Client: The target is a tRNA methyltransferase from Bacillota, possibly just one domain of it: MSTFIKGLIKNKLKQISVDELVNYGKEYGFTLTQTEAKQIINYLHQKPIDPFTSNGREVMFRDLARITDLETARKAQKVFYKLIKSYGVEHLFDE

The starting antibody Fv, with its heavy chain (HC) and light chain (LC) each numbered sequentially, is: VH: QVHLVQSGAEVKEPGSSVTVSCKASGGSFTNSAFSWVRQAPGQGLEWMGGIIIYLEMVTSAQRFQGRVTFTADESTTTVYMDLSSLRSDDTAVYYCARTDLSDEEVLSVDRYRGFDSWGQGTLVTVSS VL: EIVMTQSPATLSLSSGERATLSCRASRSVDKYLAWYQQKPGQAPRLLIYDASTRATGFSARFAGSGSGTEFTLTISSLQSEDSAIYYCQQSYNGSSTTFGQGTKVEIK

Backbone model:
């Protein structure tokens, strides 16, 4: 059950478009520029990620901050946590 | 240096509600998490929950879910705890406490370095 | 829920002695362990974070160690101002962080 749902979430993270990411930002009350969104998307496509563990998230957002900047990484973090809350899947991220 | 100033002591009747405020000054309000910790007379510390400001993310300890609400007002740099359906065993000192999230190494919201600033505490007494 | 257990409940020592406080977690909290000092009538004060990193304003006499499930706070030469209750706290799961019940340190 949770392995299947985690697979769906990981695939969505790997397939999210620039336009989708910008729209999520607007929905949650902040603006991602096209450049910021492209940088986030490129990272997600090219790097192995493990969003389901605290260590994997720490590595992921720290890498984003170093590739881009702290503000962009925080925008990505806000989108990430708002999405998992809106889908009711917070329990999948307990590690 | 962050300074946290809480609202004054309150005496409440069972079944009523209380709101405790905590005004922060110094540091970055946006890049902070604020927690509420209570301490019954002669007892230890009990985490109640809190709010991560820039994420607008609220978490409540399971035993308080349904009766506690955490909010923030960025324009006044103030956080609030509302506790409802008060009973005598809610008599305690209520502390607000802050975790600094400004450091890029602290991008995991699941891991805290601890509460680096504390308010002076607010005694809430629920009469029996 | 991760249960934090401290021992001893009370530690009564003479000035200058070495105090050793123990904190045990019901399951691994890695290094995400903090220690607090609370004096009577005061708010707690952050003493140690990340198991062994001393917070600003505390003497090198305070040292934290451990990882996983077993942690120690050592006060190398106990002074009268160290009389307080000491709490450990796991922050491994920030959405359900928990405190130990405290160890009271007294100076004879």
């Amino acid at each position: 059950m949770s392995t299947f749902i985690k697979g769906l979430i990981k695939n969505k993270l790997k397939q999210i478009s620039v336009d989708e990411l910008v729209n999520y930002g607007k929905e949650y009350g902040f603006t991602l520029t096209q450049t910021e969104a492209k940088q986030i998307i490129n990272y997600l496509h090219q790097k192995p990620i493990d969003p389901f563990t605290s260590n994997g998230r720490e590595v992921m957002f720290r890498d984003l901050a170093r590739i881009t900047d702290l503000e962009t990484a925080r925008k990505a973090q806000k989108v990430f946590y708002k999405l998992i809350k809106s889908y009711g899947v917070e329990h999948l991220f307990d590690e | 240096q962050v300074h946290l100033v809480q609202s004054g002591a309150e005496v409440k009747e069972p079944g009523s509600s209380v709101t405790v405020s905590c005004k922060a000054s110094g540091g970055s309000f946006t890049n902070s998490a604020f927690s509420w910790v209570r301490q019954a007379p002669g007892q230890g510390l009990e985490w109640m929950g809190g709010i991560i400001i820039y994420l607008e993310m609220v978490t409540s300890a399971q035993r308080f879910q349904g009766r506690v609400t955490f909010t923030a007002d960025e324009s006044t740099t103030t956080v609030y705890m509302d506790l409802s359906s008060l009973r005598s065993d809610d008599t305690a000192v209520y502390y607000c406490a802050r975790t600094d999230l400004s450091d890029e190494e602290v991008l995991s919201v699941d891991r805290y370095r601890g509460f680096d600033s504390w308010g002076q505490g607010t005694l809430v007494t629920v009469s029996s | 829920e991760i249960v934090m257990t401290q021992s001893p409940a009370t530690l009564s020592l003479s000035s200058g002695e070495r105090a050793t406080l123990s904190c045990r977690a019901s399951r691994s909290v890695d290094k995400y362990l903090a220690w607090y000092q609370q004096k009577p009538g005061q708010a707690p004060r952050l003493l140690i974070y990340d198991a062994s990193t001393r917070a600003t304003g505390f003497s090198a006499r305070f040292a934290g160690s451990g990882s996983g499930t077993e942690f120690t706070l050592t006060i190398s030469s106990l002074q009268s101002e160290d009389s307080a209750i000491y709490y450990c706290q796991q922050s491994y799961n920030g959405s359900s962080t928990t405190f130990g019940q405290g160890t009271k340190v007294e100076i004879k």

Consultant: All the structures and binding outcomes we discuss are computed, not measured.

Client: For the first step, what impact does HC L55Y have on binding strength?

Consultant: Predicted binding strength increases. In CDR-H2, Leu55 lies against target Lys78 and Tyr81. Tyrosine keeps both contacts and adds packing and a hydrogen bond with target Gln77, while HC Tyr54 gains a backbone hydrogen bond to Lys78. These gains apparently outweigh lost CDR-H3 contacts with target Phe61 and Ser54. This becomes the parent sequence.

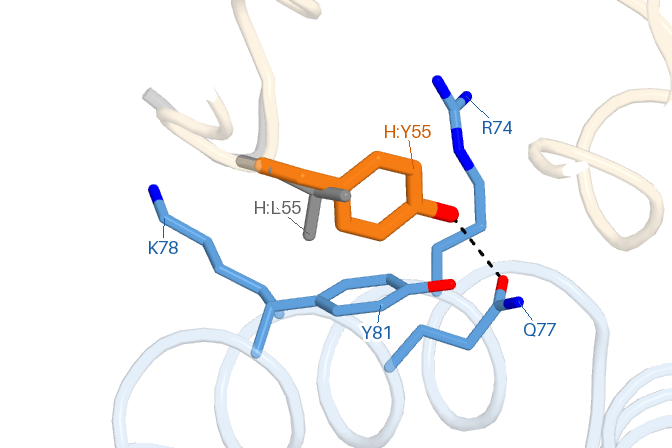
HC L55Y beside target Arg74, Gln77, Lys78 and Tyr81, with the old side chain gray, the new one orange and target residues blue. In every panel, a dashed line is a polar contact in that particular model; the text counts only contacts that most of the models share.

Client: What is the expected affinity change for HC Y55R/S108K?

Consultant: A large predicted decrease, with no reliable binding pose. In the parent, Tyr55 hydrogen-bonds to target Gln77, and Ser108 in CDR-H3 to target Glu58 and Arg62. Both substitutions put positive charge near basic target residues, so repulsion is plausible, but their effects can't be separated.

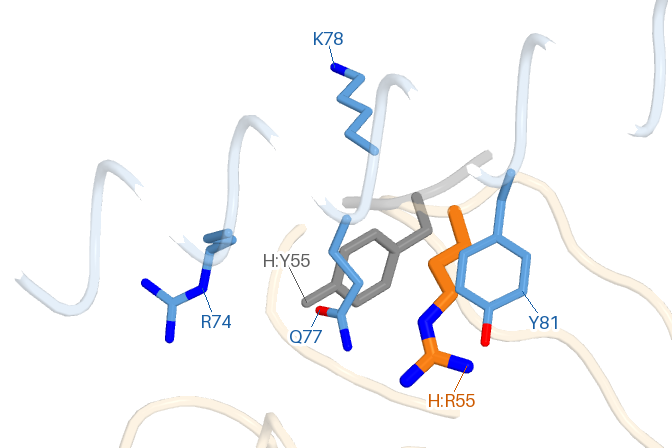
HC Y55R with target Arg74, Gln77, Lys78 and Tyr81.

Client: Does HC Y55W make the association less stable?

Consultant: Yes, much less stable in the prediction, and the pose is uncertain. Tryptophan is aromatic too, but bulkier and without the hydroxyl, so it may not fit where tyrosine meets target Gln77, Lys78 and Tyr81.

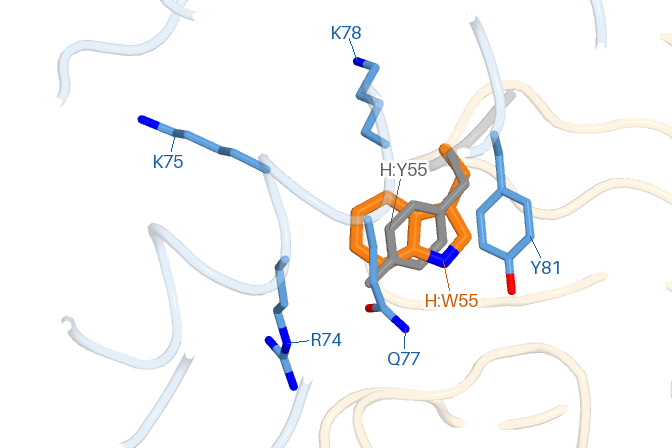
HC Y55W with target Arg74, Lys75, Gln77, Lys78 and Tyr81.

Client: How does HC Y54D alter recognition of the target?

Consultant: Predicted recognition worsens, and no dependable pose emerges. Tyr54 rests against target Arg74 and Lys78. Aspartate complements their charge, but probably can't replace a broad ring lying along those long side chains.

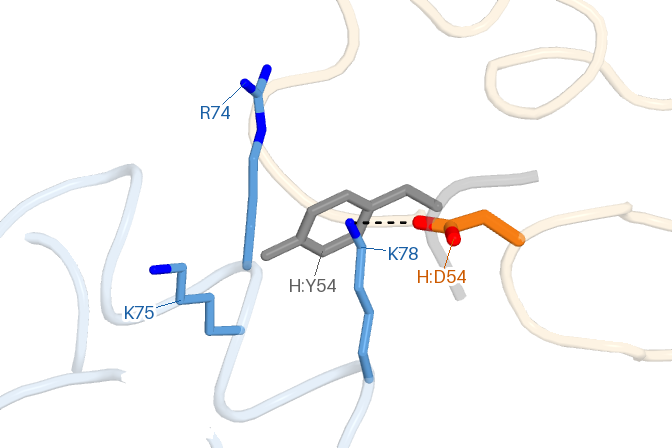
HC Y54D with target Arg74, Lys75 and Lys78.

Client: Is HC Y55E with LC N93R worth pursuing for binding?

Consultant: No, it is predicted to bind worse. Glutamate removes the ring that sits against target Gln77, Lys78 and Tyr81, while Asn93 in CDR-L3 only grazes target Asp94 in the parent. I suspect the missing ring, but the pose is unresolved and either substitution could contribute.

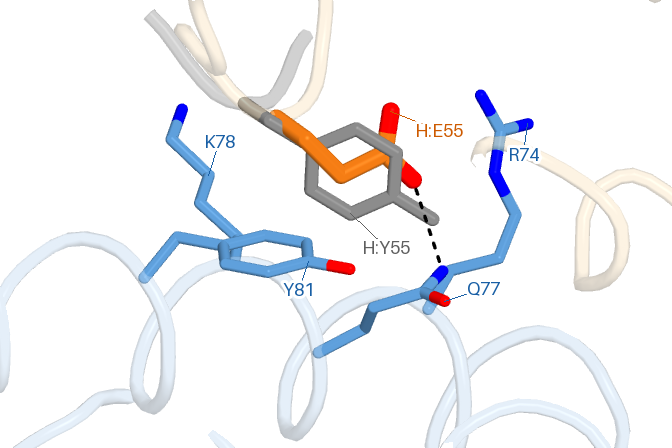
HC Y55E with target Arg74, Gln77, Lys78 and Tyr81.

Client: Does HC A33R/S108M reduce binding?

Consultant: No, it increases predicted binding. Position 33 in CDR-H1 makes no lasting target contact before or after. Met108 gives up serine's hydrogen bonds to target Glu58 and Arg62 and only brushes Arg62. Nearby, HC Val106 gains packing with target Leu70, so the loop may settle better, though neither substitution can be credited alone. Both enter the parent sequence.

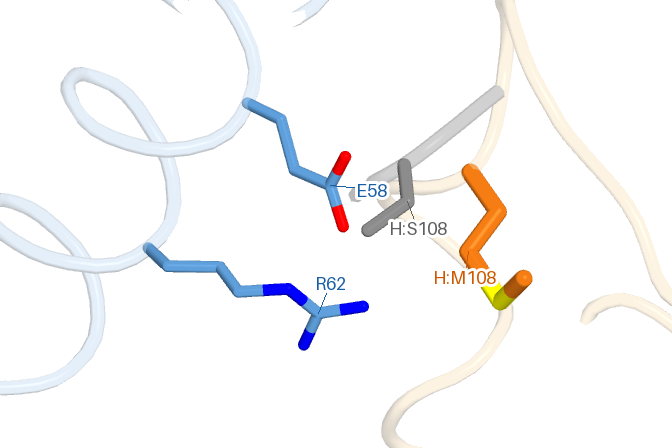
HC S108M with target Glu58 and Arg62.

Client: What does HC Y54H/L107P do to binding strength?

Consultant: Predicted strength falls sharply, and the pose shifts. His54 hardly reaches target Arg74 and Lys78. In CDR-H3, Leu107 nestles among target Arg62, Leu70, Ala73 and Arg74, whereas proline makes only a backbone hydrogen bond to Gln77. A new salt bridge from HC Glu105 to target Arg66 seems too little to offset losing both packing sites.

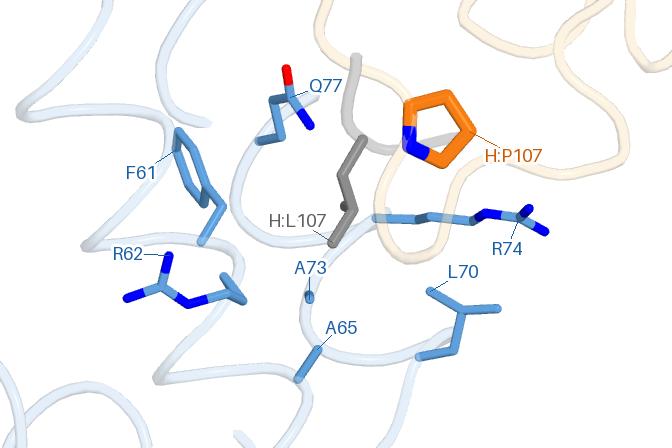
HC L107P with target Phe61, Arg62, Ala65, Leu70, Ala73, Arg74 and Gln77.

Client: What affinity change should I expect from HC L107E?

Consultant: A large computed decrease, without a trustworthy pose. Despite the flanking arginines, leucine's site includes nonpolar target Leu70 and Ala73. Burying a carboxylate there is probably costly.

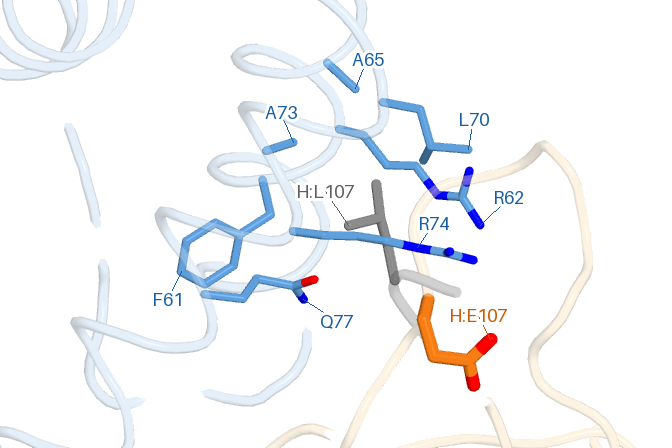
HC L107E with target Phe61, Arg62, Ala65, Leu70, Ala73, Arg74 and Gln77.

Client: Does HC Y55K destabilise the complex?

Consultant: Yes, predicted stability drops greatly, and the binder can't be placed with confidence. Lysine removes the ring that contacts target Gln77 and Lys78, and its positive charge may add repulsion from Lys78.

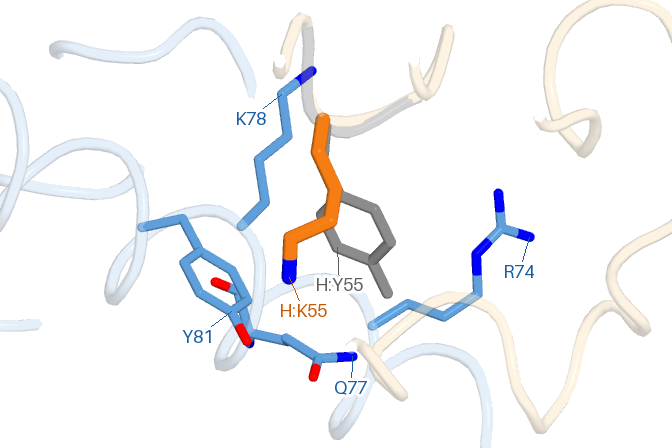
HC Y55K, laid onto the parent's pose, with target Arg74, Gln77, Lys78 and Tyr81.

Client: How does HC Y54W/Y55R affect recognition?

Consultant: Modelled recognition is far poorer, with no settled pose. Both tyrosines that cover target Arg74, Gln77 and Lys78 are replaced. Arginine at 55 features in another weak variant, so this says little about tryptophan at 54 alone.

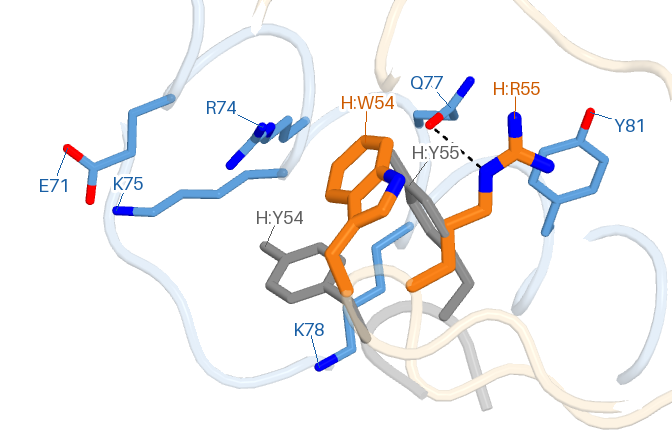
HC Y54W/Y55R with target Glu71, Arg74, Lys75, Gln77, Lys78 and Tyr81.

Client: Is HC Y54L/R111Y worth taking further?

Consultant: No, it is predicted to bind far worse, and its pose is unclear. It removes the ring against target Arg74 and Lys78, along with the salt bridge from Arg111 in CDR-H3 to target Glu58. Either loss could matter.

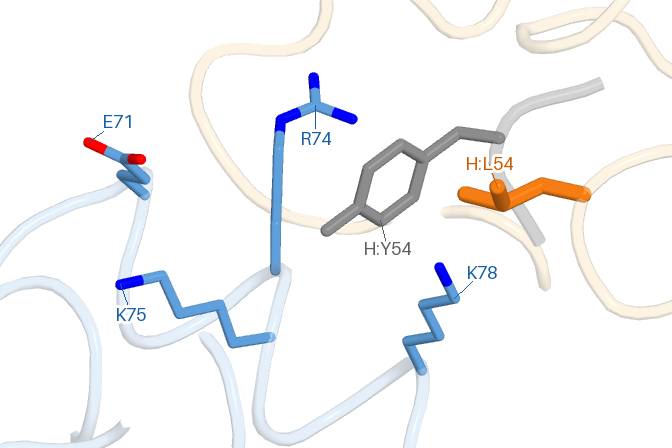
HC Y54L with target Glu71, Arg74, Lys75 and Lys78.

Client: Does HC Y55L with LC T97I reduce binding?

Consultant: Yes, it greatly reduces predicted binding. Leucine contacts target Gln77, Lys78 and Tyr81, but the hydrogen bond to Gln77 disappears, as does HC Tyr54's backbone bond to Lys78. LC position 97 stays clear of the target. This mirrors the first step and suggests packing alone is insufficient at 55, though T97I could act indirectly.

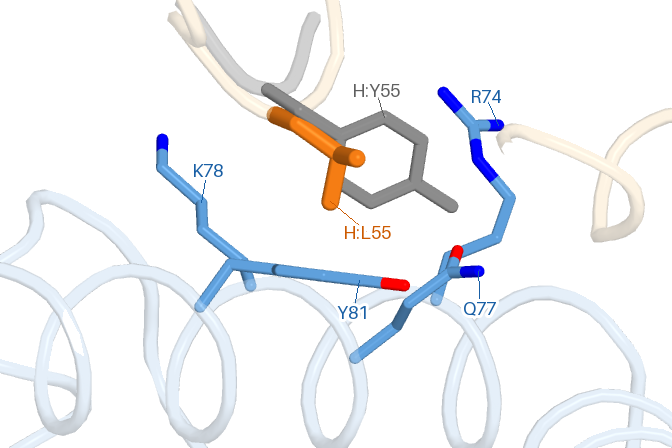
HC Y55L with target Arg74, Gln77, Lys78 and Tyr81.

Client: What is the impact of LC S95R on binding strength?

Consultant: Computed binding strength increases. Ser95 in CDR-L3 has no persistent target contact, and arginine just reaches target Asp94. Charge attraction might help, but so faint a contact doesn't explain the gain well. Arg95 joins the parent sequence.

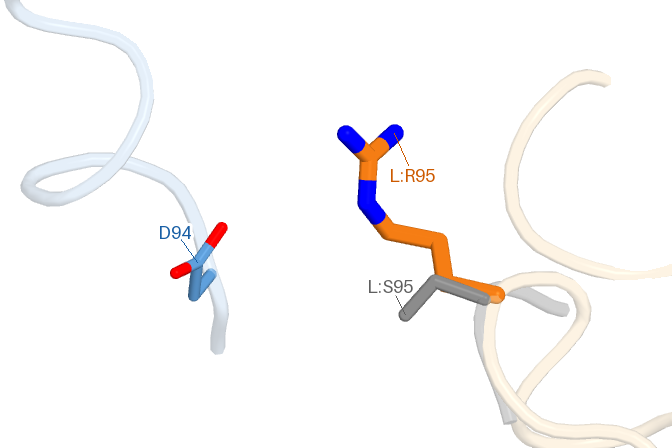
LC S95R with target Asp94.

Client: What is the expected affinity change for HC V109P?

Consultant: A large predicted decrease. Both valine and proline at this CDR-H3 position sit against target Gln77 and Tyr81, and a few contacts even appear elsewhere. However, HC Leu107 loses its backbone hydrogen bond to Gln77. Proline may constrain the loop unfavorably, though the contacts hardly account for a drop this large.

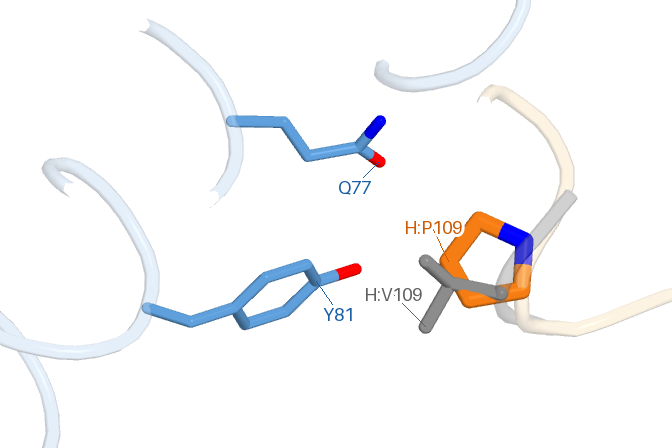
HC V109P with target Gln77 and Tyr81.

Client: Does HC Y55Q/M57S make the association less stable?

Consultant: Yes, it is modelled as far less stable, with no convincing pose. Glutamine can hydrogen-bond but lacks tyrosine's flat surface for target Gln77 and Lys78. Serine, also in CDR-H2, is probably too short to replace Met57 against target Tyr81.

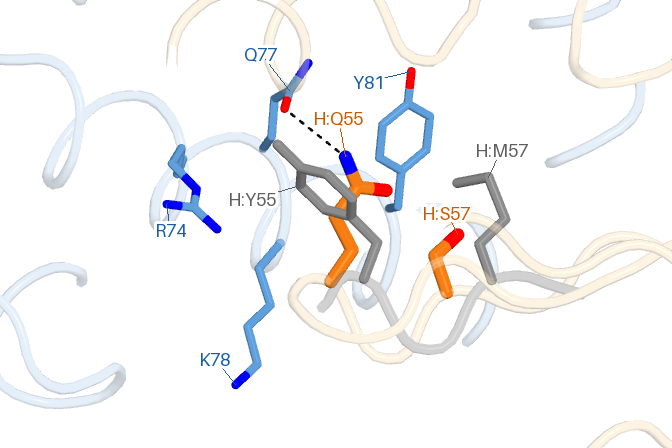
HC Y55Q/M57S with target Arg74, Gln77, Lys78 and Tyr81.

Client: How does HC M57L/V106G alter recognition?

Consultant: Predicted recognition improves. Leu57 preserves the packing with target Tyr81. Gly106 gives up valine's contact with target Arg74, and HC Asn31 loses its hydrogen bond there, but HC Leu101 and Ser102 gain backbone hydrogen bonds to that arginine. HC Glu104 also forms a salt bridge with target Arg62. Glycine may let CDR-H3 rearrange, although neither substitution is tested alone. Both go into the parent sequence.

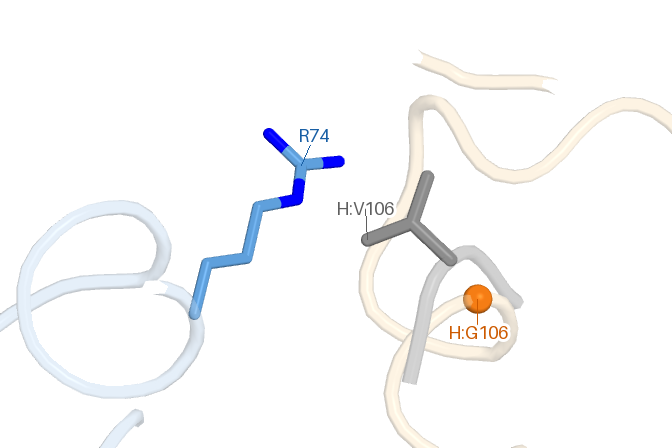
HC V106G with target Arg74.

Client: On this parent, is HC Y55W worth pursuing?

Consultant: No, it is predicted to bind far worse, again without a reliable pose. Tyr55 now lies against target Arg74, Gln77 and Lys78 and still hydrogen-bonds to Gln77. The larger ring appears to fit poorly in both backgrounds.

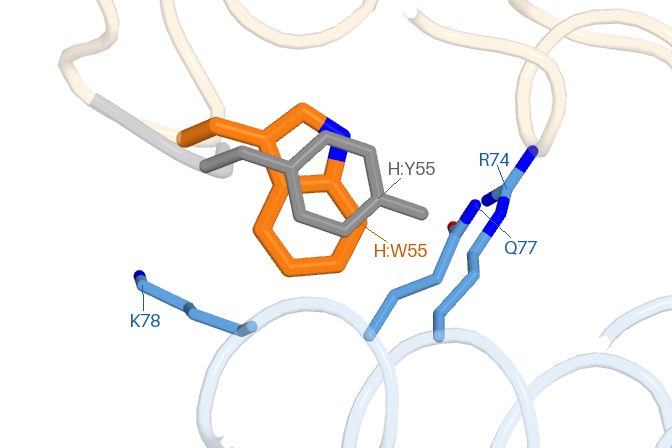
HC Y55W with target Arg74, Gln77 and Lys78.

Client: Which design comes out best overall?

Consultant: The one carrying HC A33R/L55Y/M57L/V106G/S108M and LC S95R. It is predicted to bind far better than the start, with a confidently modelled interface: VH: QVHLVQSGAEVKEPGSSVTVSCKASGGSFTNSRFSWVRQAPGQGLEWMGGIIIYYELVTSAQRFQGRVTFTADESTTTVYMDLSSLRSDDTAVYYCARTDLSDEEGLMVDRYRGFDSWGQGTLVTVSS VL: EIVMTQSPATLSLSSGERATLSCRASRSVDKYLAWYQQKPGQAPRLLIYDASTRATGFSARFAGSGSGTEFTLTISSLQSEDSAIYYCQQSYNGRSTTFGQGTKVEIK

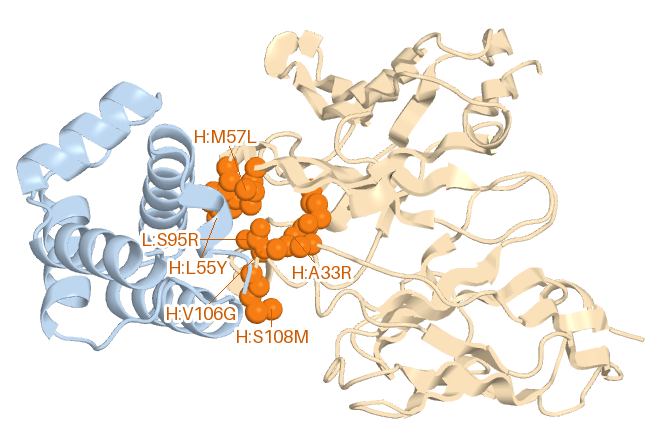
The whole final complex, with the target pale blue, the binder pale orange and side chains that differ from the start as orange spheres.

Client: So what does this target want from a binder?

Consultant: The predictions favor HC CDR-H2 and CDR-H3 covering a largely basic, helical surface. Tyrosines at HC 54 and 55 lie along target Arg74, Gln77 and Lys78, with Tyr55 supplying both packing and a hydrogen bond. Nonpolar side chains suit HC 107, where leucine meets target Leu70 and Ala73, and HC 57 and 109, where leucine and valine meet target Tyr81. Backbone hydrogen bonds from CDR-H3 hold target Arg74 and Gln77.

Around that core, the best model pairs opposite charges: HC Glu56 with target Lys78 and Lys82, HC Glu104 with target Arg62 and Arg66, HC Glu105 with target Arg62, HC Asp110 with target Arg57, and HC Arg111 with target Glu58. None of these is tested alone. LC Arg95 is favored too, though it ends up near the like-charged target Arg57.

The predictions argue against replacing either tyrosine, putting proline at HC 109 and, less conclusively, putting it at HC 107. They also disfavor trading a packing residue at HC 54 or 107 for an acid just because positive charges lie nearby.